Designing a minibinder for a bacterial Mrr-like domain

A phenylalanine sits on a helix of our target, offering an aromatic ring in a site otherwise rich in lysine, arginine and polar side chains. The target is a bacterial restriction system protein Mrr-like N-terminal domain-containing protein, and its partner is a helical minibinder of 90 residues. All structures and outcomes here are computed predictions, untested by experiment.

Target sequence: MKNHFQEGIELRNKIKELIFDFIKQNPECKARESGLKQTVIFRECGMDWGNKKKVTSGRQQFWVNAILRELEDEGVIMQDAETNKWRLSN

Starting binder: SERVRELIRRIIKRLEELAEEFKKKMDEEERKIMSSGIEELKSILENEKDAEEMKDKAHDILFKIFKELSNFDKVIMDIYLFMEELENLN

Structure prediction before any mutation:
Amino acid sequence: MKNHFQEGIELRNKIKELIFDFIKQNPECKARESGLKQTVIFRECGMDWGNKKKVTSGRQQFWVNAILRELEDEGVIMQDAETNKWRLSN
Amino acid sequence: SERVRELIRRIIKRLEELAEEFKKKMDEEERKIMSSGIEELKSILENEKDAEEMKDKAHDILFKIFKELSNFDKVIMDIYLFMEELENLN
């Protein structure tokens, strides 16, 4: 029987790694650059599955936004003060 | 249909407030999307008579703003709630 609790933690961490790796390799996300729009990050990482014109699709974007906020809390990414776009921390 | 019109008026007022609040952080594309969305909503009030058509068009406009302004938490939260109101309005 699978340990869903432990596997859930591992899957969430893998999603965080995928998003962080995407940000790290993007020149626009280097420190002091303007950063990327959240929608660009979601789409490029295969996480924008809310294509239907329904509010329930919008709720999925809040879930993915929570991943970015976790990375921000860890100090590895930030919203640029001038643009609010996501980039690597200084 | 008057309930739909009143909701759209509330949406316009709120989007105008948000556009002013965040104008310095929005890039030119984001400001254009906000101003175009506001203009399109005003056009619905002038040109549409059918309540369901008004709701559908307003929802489409809001969904675009929701996706493109996703770096602004206050904007996406207010728009999400408005889309929910539109979907639930009889």

The first candidate makes the binder mutations p.Glu30Ser, p.Asp73Tyr and p.Glu87Ile. Glu30, in helix 2, rests against target Lys37. In helix 4, Asp73 forms a salt bridge with target Arg69, and Glu87 meets target Lys54 and hydrogen-bonds to the Val55 backbone. The variant is predicted to be a far worse binder than the start and cannot be placed reliably. Stripping acids from a face that meets a basic surface may be the cause.

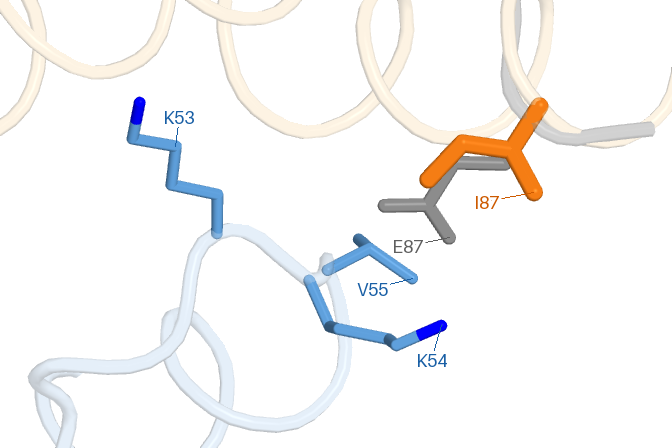
The p.Glu87Ile mutation, overlaid on the earlier pose near target Lys53, Lys54 and Val55, with the old side chain gray, the new one orange and target residues blue. Dashes in these pictures mark polar contacts in a single prediction; only those that persist from model to model count as bonds in the text.

Next come p.His59Gln, p.Lys67Asn and p.Glu87Asn. In helix 3, His59 lies against target Lys53 and Lys54, while Lys67 pairs with target Asp48 but sits near the like-charged Arg43. Glu87 holds target Val55. These mutations roughly preserve predicted binding, and the starting design stays. Gln59 grazes target Val55, Asn67 keeps only its backbone hydrogen bond to target Thr39, and Asn87 has no steady partner. Reduced repulsion and a new bond from binder Lys25 to target Asn84 may offset the losses.

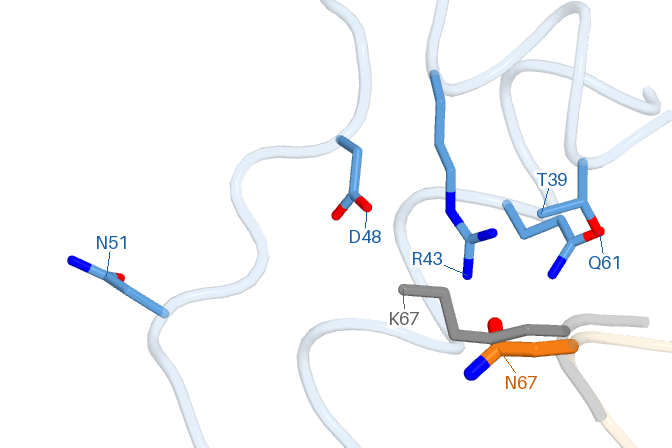
The p.Lys67Asn mutation near target Thr39, Arg43 and Asp48.

On its own, p.Glu30Met replaces the acid beside target Lys37 with a long, uncharged side chain. Predicted engagement fades sharply, leaving no dependable model of the complex. This suggests that the negative charge matters here, even without a salt bridge in the starting model.

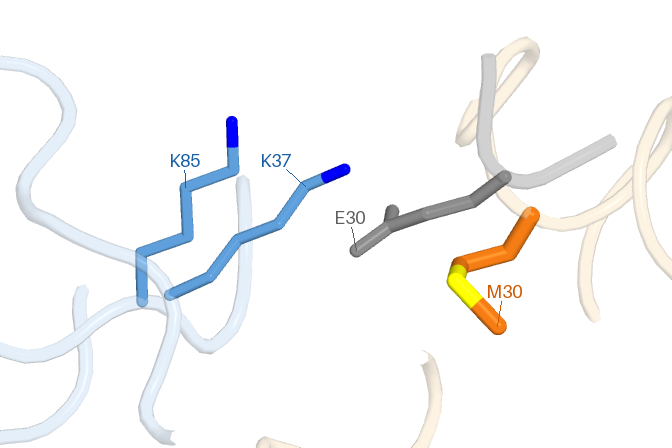
The p.Glu30Met mutation, overlaid on the earlier pose beside target Lys37 and Lys85.

In helix 4, p.Ile76Arg changes a residue that leans on target Phe62, the site's aromatic landmark. It yields a binder expected to grip more firmly, and this becomes the best design so far. Arg76 still meets Phe62, extends to target Gln61 and Asn65, and hydrogen-bonds to the latter. Binder Ser70 also trades its bonds to target Thr39 for Gln61. Arginine probably fits because its stem can lie against the ring while its tip reaches polar neighbors.

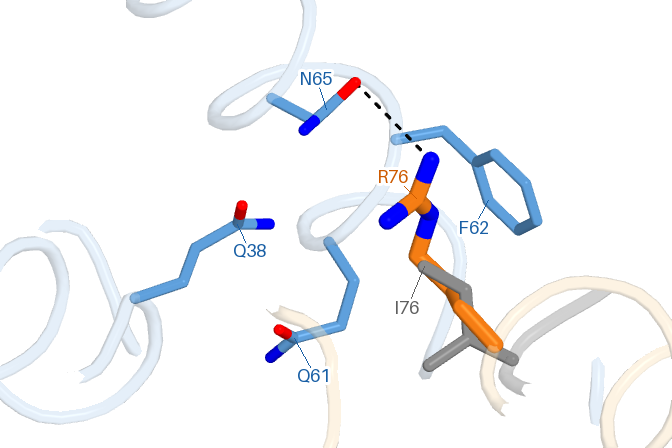
The p.Ile76Arg mutation among target Gln61, Phe62 and Asn65.

On that background come p.Met77Asn, p.Tyr80Phe and p.Glu84Val, all in helix 4. Met77 touches target Phe62, and Glu84 now only brushes target Val55. Tyr80 lies across target Val55, Arg59 and Phe62, hydrogen-bonding to the arginine. The variant is modelled as a better binder, and all three mutations are kept. Phe80 retains the ring contacts without the hydrogen bond, Val84 settles against target Val55, and Asn77 hardly reaches target Phe62. A more hydrophobic patch around Val55 is a plausible reason, though no single mutation can be credited.

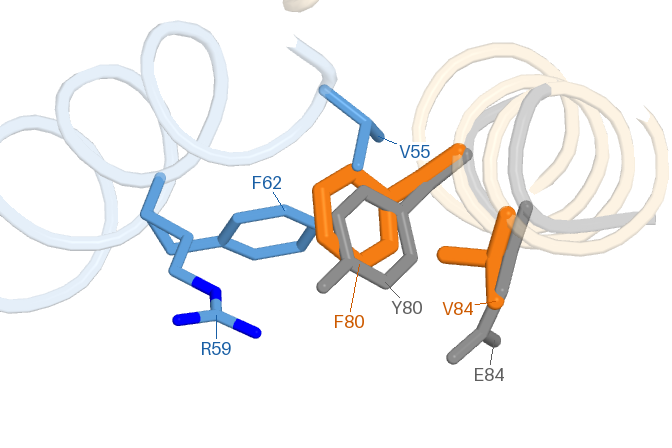
The p.Tyr80Phe and p.Glu84Val mutations with target Val55, Arg59 and Phe62.

Another candidate combines p.Asp60Ala, p.Phe63Trp and p.Glu87Asp. In helix 3, Asp60 pairs with target Lys53, and Phe63 covers target Lys52 and Gly58. Glu87 bonds to the target's Val55 backbone. Built into the best design so far, these mutations greatly loosen predicted binding. Trp63 spreads onto target Gly50 and Ser57 as well, but Ala60 loses the salt bridge and the shorter Asp87 loses the hydrogen bond. The larger ring apparently fails to compensate, or is itself a poor fit.

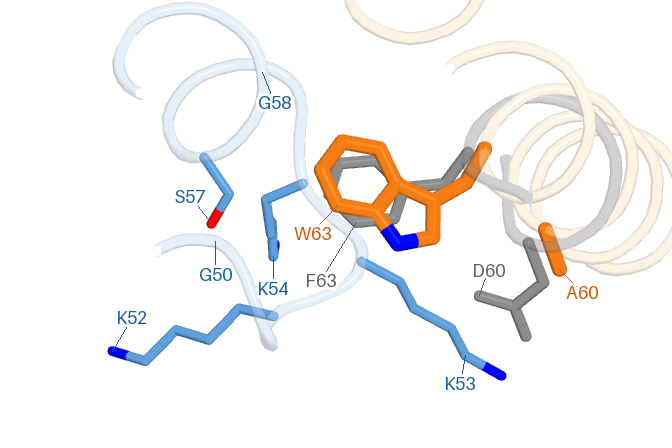
The p.Phe63Trp and p.Asp60Ala mutations near target Lys52, Lys53 and Gly58.

The mutations p.Glu30Tyr, p.Phe80Ile and p.Val84Glu alter the acid beside target Lys37, the ring spanning target Val55, Arg59 and Phe62, and the valine against Val55. Engagement likely falls steeply, and the binder's position becomes uncertain. Losing binder Glu30 could be enough, as with methionine earlier, though the hydrophobic patch may suffer too.

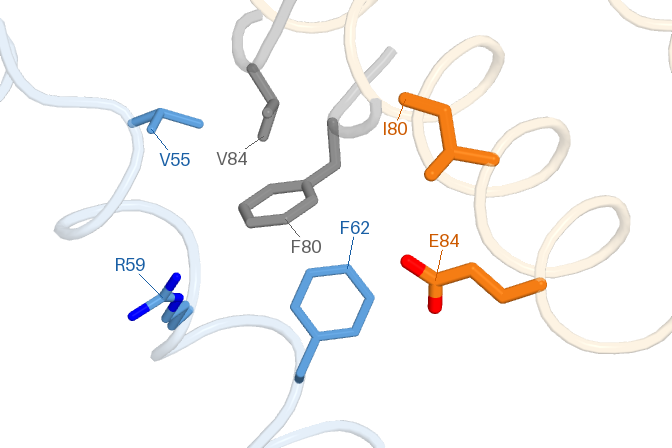
The p.Phe80Ile and p.Val84Glu mutations, overlaid on the earlier pose with target Val55, Arg59 and Phe62.

Next are p.Phe66Leu, p.Glu68Ser and p.Phe80His. In helix 3, Phe66 sits over target Gly58, Gln61 and Phe62, and Glu68 pairs with target Arg43. Phe80 spans the target's Val55, Arg59 and Phe62. The resulting binder is predicted to grip less firmly. Leu66 reaches only target Gly58, Ser68 loses the salt bridge, and His80 lets go of target Val55. Thinner nonpolar coverage and the missing charge pair may both contribute.

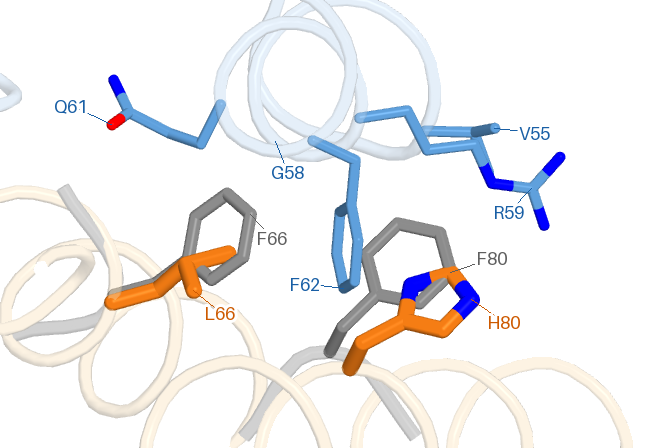
The p.Phe80His and p.Phe66Leu mutations around target Val55, Gly58 and Phe62.

Three conservative swaps follow: p.Lys25Arg, p.Glu29Asp and p.Phe72Tyr. Lys25, in helix 1, contacts target Ala81 and Glu82, and Glu29 pairs with target Lys37. Phe72, in the loop before helix 4, rests on target Asn84. This variant is computed to bind worse than the best design so far. Arg25 gains a hydrogen bond to target Asn84 and Tyr72 stays against that residue, but Asp29 scarcely reaches target Lys37. Shortening the acid may explain part of the decline.

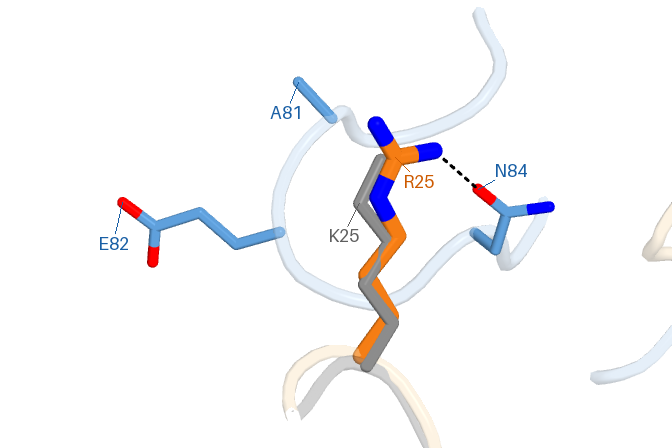
The p.Lys25Arg mutation beside target Ala81, Glu82 and Asn84.

The next candidate carries p.Asp27Ile, p.Phe63Gln and p.Glu87Lys. Loop residue Asp27 bridges target Lys37 and Lys85, Phe63 covers target Lys52 and Gly58, and Glu87 holds target Val55. Predicted binding loosens drastically, with no trustworthy arrangement to inspect. Removing two acids and adding a lysine probably suits this positive surface poorly, and the lost ring may add to the cost.

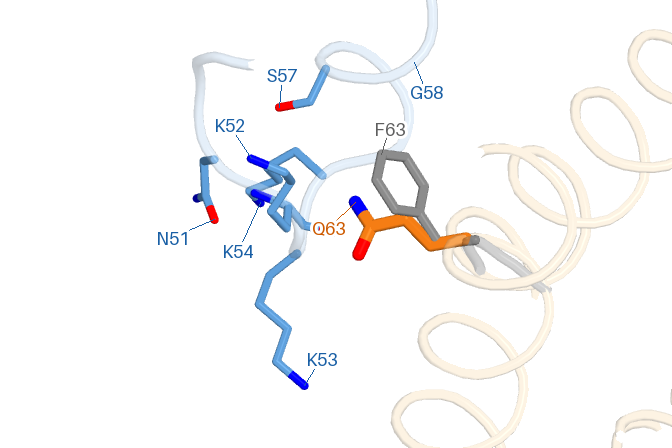
The p.Phe63Gln mutation, overlaid on the earlier pose near target Lys52 and Gly58.

Now come p.Phe72Ser, p.Arg76Gln and p.Phe80Ile. Phe72 touches target Asn84, Arg76 lies along target Phe62 and Asn65, and Phe80 also meets Phe62. Modelled engagement drops heavily, and no placement is convincing. All three side chains shrink, so lost packing is a reasonable guess.

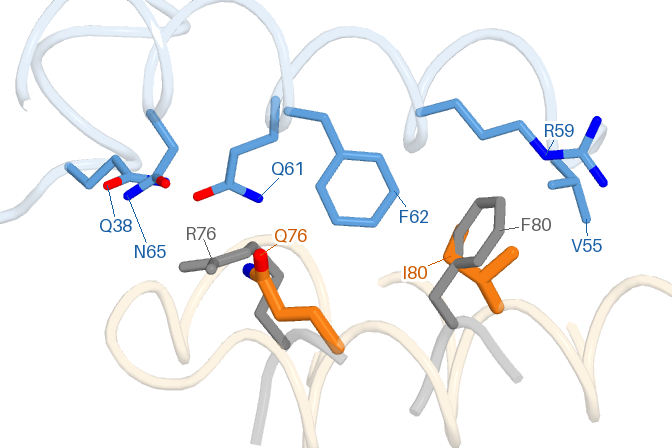
The p.Phe80Ile and p.Arg76Gln mutations with target Val55, Phe62 and Asn65.

Another set, p.Lys25Phe, p.Phe72Thr and p.Arg76Tyr, changes the lysine by target Ala81 and Glu82, the ring on target Asn84, and the arginine along target Phe62 and Asn65. It yields a binder expected to grip far less firmly, whose contacts cannot be read with confidence. Like the previous candidate, it gives up both binder Phe72 and Arg76, and either loss could matter.

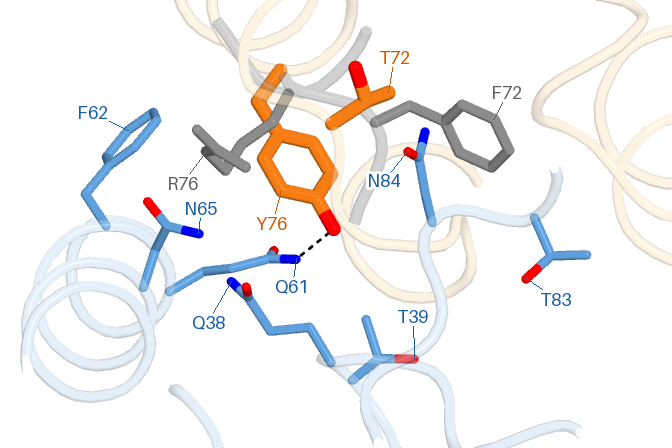
The p.Arg76Tyr and p.Phe72Thr mutations near target Phe62, Asn65 and Asn84.

The next mutations are p.Asp50Ile, p.Asn71Glu and p.Ile79Leu. Asp50, in a loop, and Ile79, in helix 4, make no lasting target contact, while loop residue Asn71 hydrogen-bonds with target Gln79 and Asn84. The variant is predicted to be a better binder and becomes the best design so far. Glu71 bonds to both of those partners and the target's Gln38 backbone, lies against target Lys37, and forms a salt bridge with target Lys85. That lysine also pairs with binder Glu30 in place of Asp27. An extra acid between lysines is an appealing explanation, although Ile50 and Leu79, still out of contact, could help through the binder's fold.

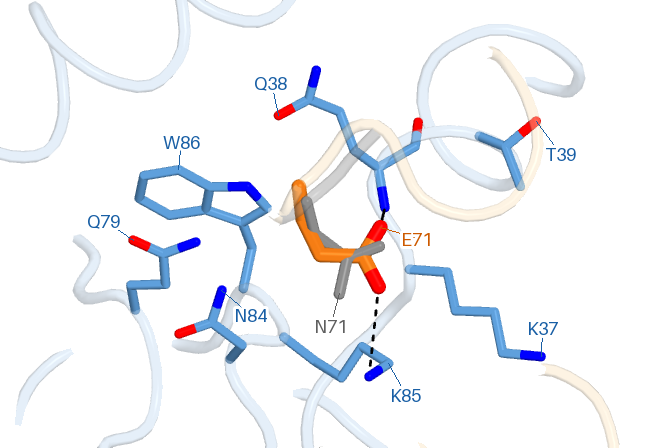
The p.Asn71Glu mutation among target Lys37, Gln38, Gln79, Asn84 and Lys85.

From there, a candidate makes p.Lys67Tyr, p.Glu71Asn and p.Arg76Lys. Lys67 pairs with target Asp48, Glu71 with target Lys85, and Arg76 runs along target Gln61, Phe62 and Asn65. Together the mutations loosen computed binding severely. Tyr67 meets target Thr39 and Phe42 and hydrogen-bonds to Asp48, but neither it nor Asn71 forms a salt bridge. Lys76 keeps the bond to target Asn65 yet lies only against Phe62. Lost charge pairs and a smaller footprint probably outweigh the gains.

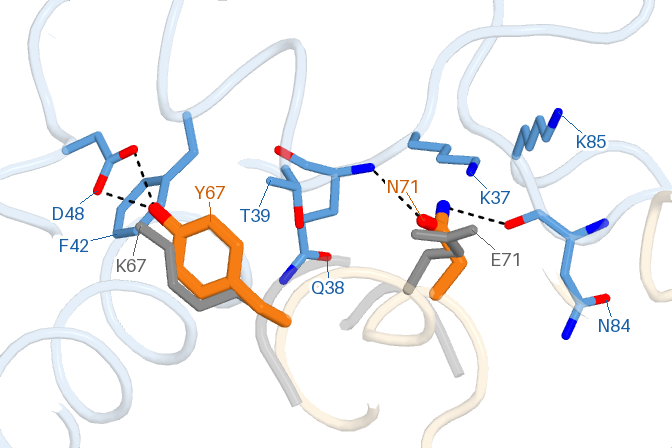
The p.Glu71Asn and p.Lys67Tyr mutations with target Phe42, Asp48 and Lys85.

The single mutation p.Asp73Ser removes the acid paired with target Arg69. Predicted engagement fades markedly. Ser73 only skims the arginine, and binder Ser70 loses its backbone bond to target Gln38. The salt bridge appears to be an anchor that a small neutral side chain cannot replace.

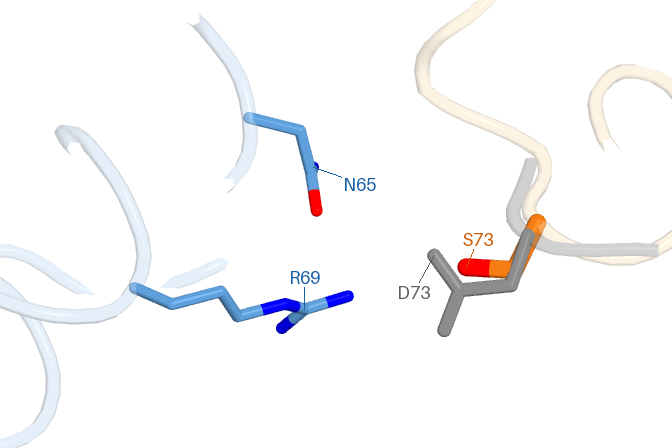
The p.Asp73Ser mutation near target Asn65 and Arg69.

One position earlier, p.Phe72Ser removes the ring resting on target Asn84. This binder is predicted to grip far less firmly and finds no reliable position. So modest a contact does not explain so large a drop, but the ring may also brace the binder's loop. Its loss could account for the earlier serine and threonine combinations too, whereas the tyrosine variant keeps a ring and stays in place.

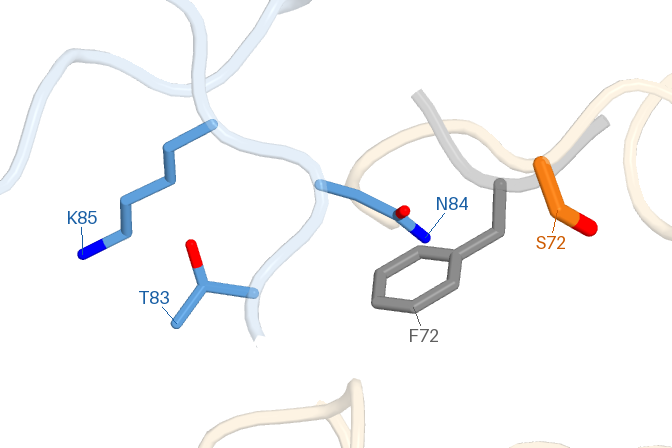
The p.Phe72Ser mutation beside target Thr83, Asn84 and Lys85.

The best design overall carries p.Asp50Ile, p.Asn71Glu, p.Ile76Arg, p.Met77Asn, p.Ile79Leu, p.Tyr80Phe and p.Glu84Val. It is predicted to bind far better than the start, with a confidently modelled interface.

Final binder: SERVRELIRRIIKRLEELAEEFKKKMDEEERKIMSSGIEELKSILENEKIAEEMKDKAHDILFKIFKELSEFDKVRNDLFLFMVELENLN

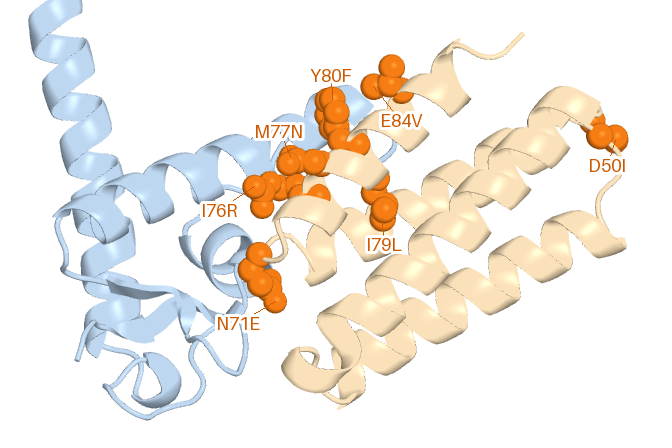
The whole final complex, with the target pale blue, the binder pale orange and side chains that differ from the start as orange spheres.

The predictions favor a binder that meets this target's positive charges with acids. The clearest evidence is for binder Glu30, by target Lys37 and Lys85, and binder Asp73, against target Arg69. Single mutations also support an aromatic ring at binder position 72 and arginine at 76, where it joins target Phe62 to its polar neighbors.

Less certainly, because the evidence comes from combined mutations, the predictions favor binder acids at 27, 29, 60 and 71, phenylalanines at 63, 66 and 80, and valine at 84, with the nonpolar group covering target Val55, Gly58 and Phe62. They argue against neutralizing the anchoring acids, shortening side chains that need their reach, and trading interface rings for smaller residues.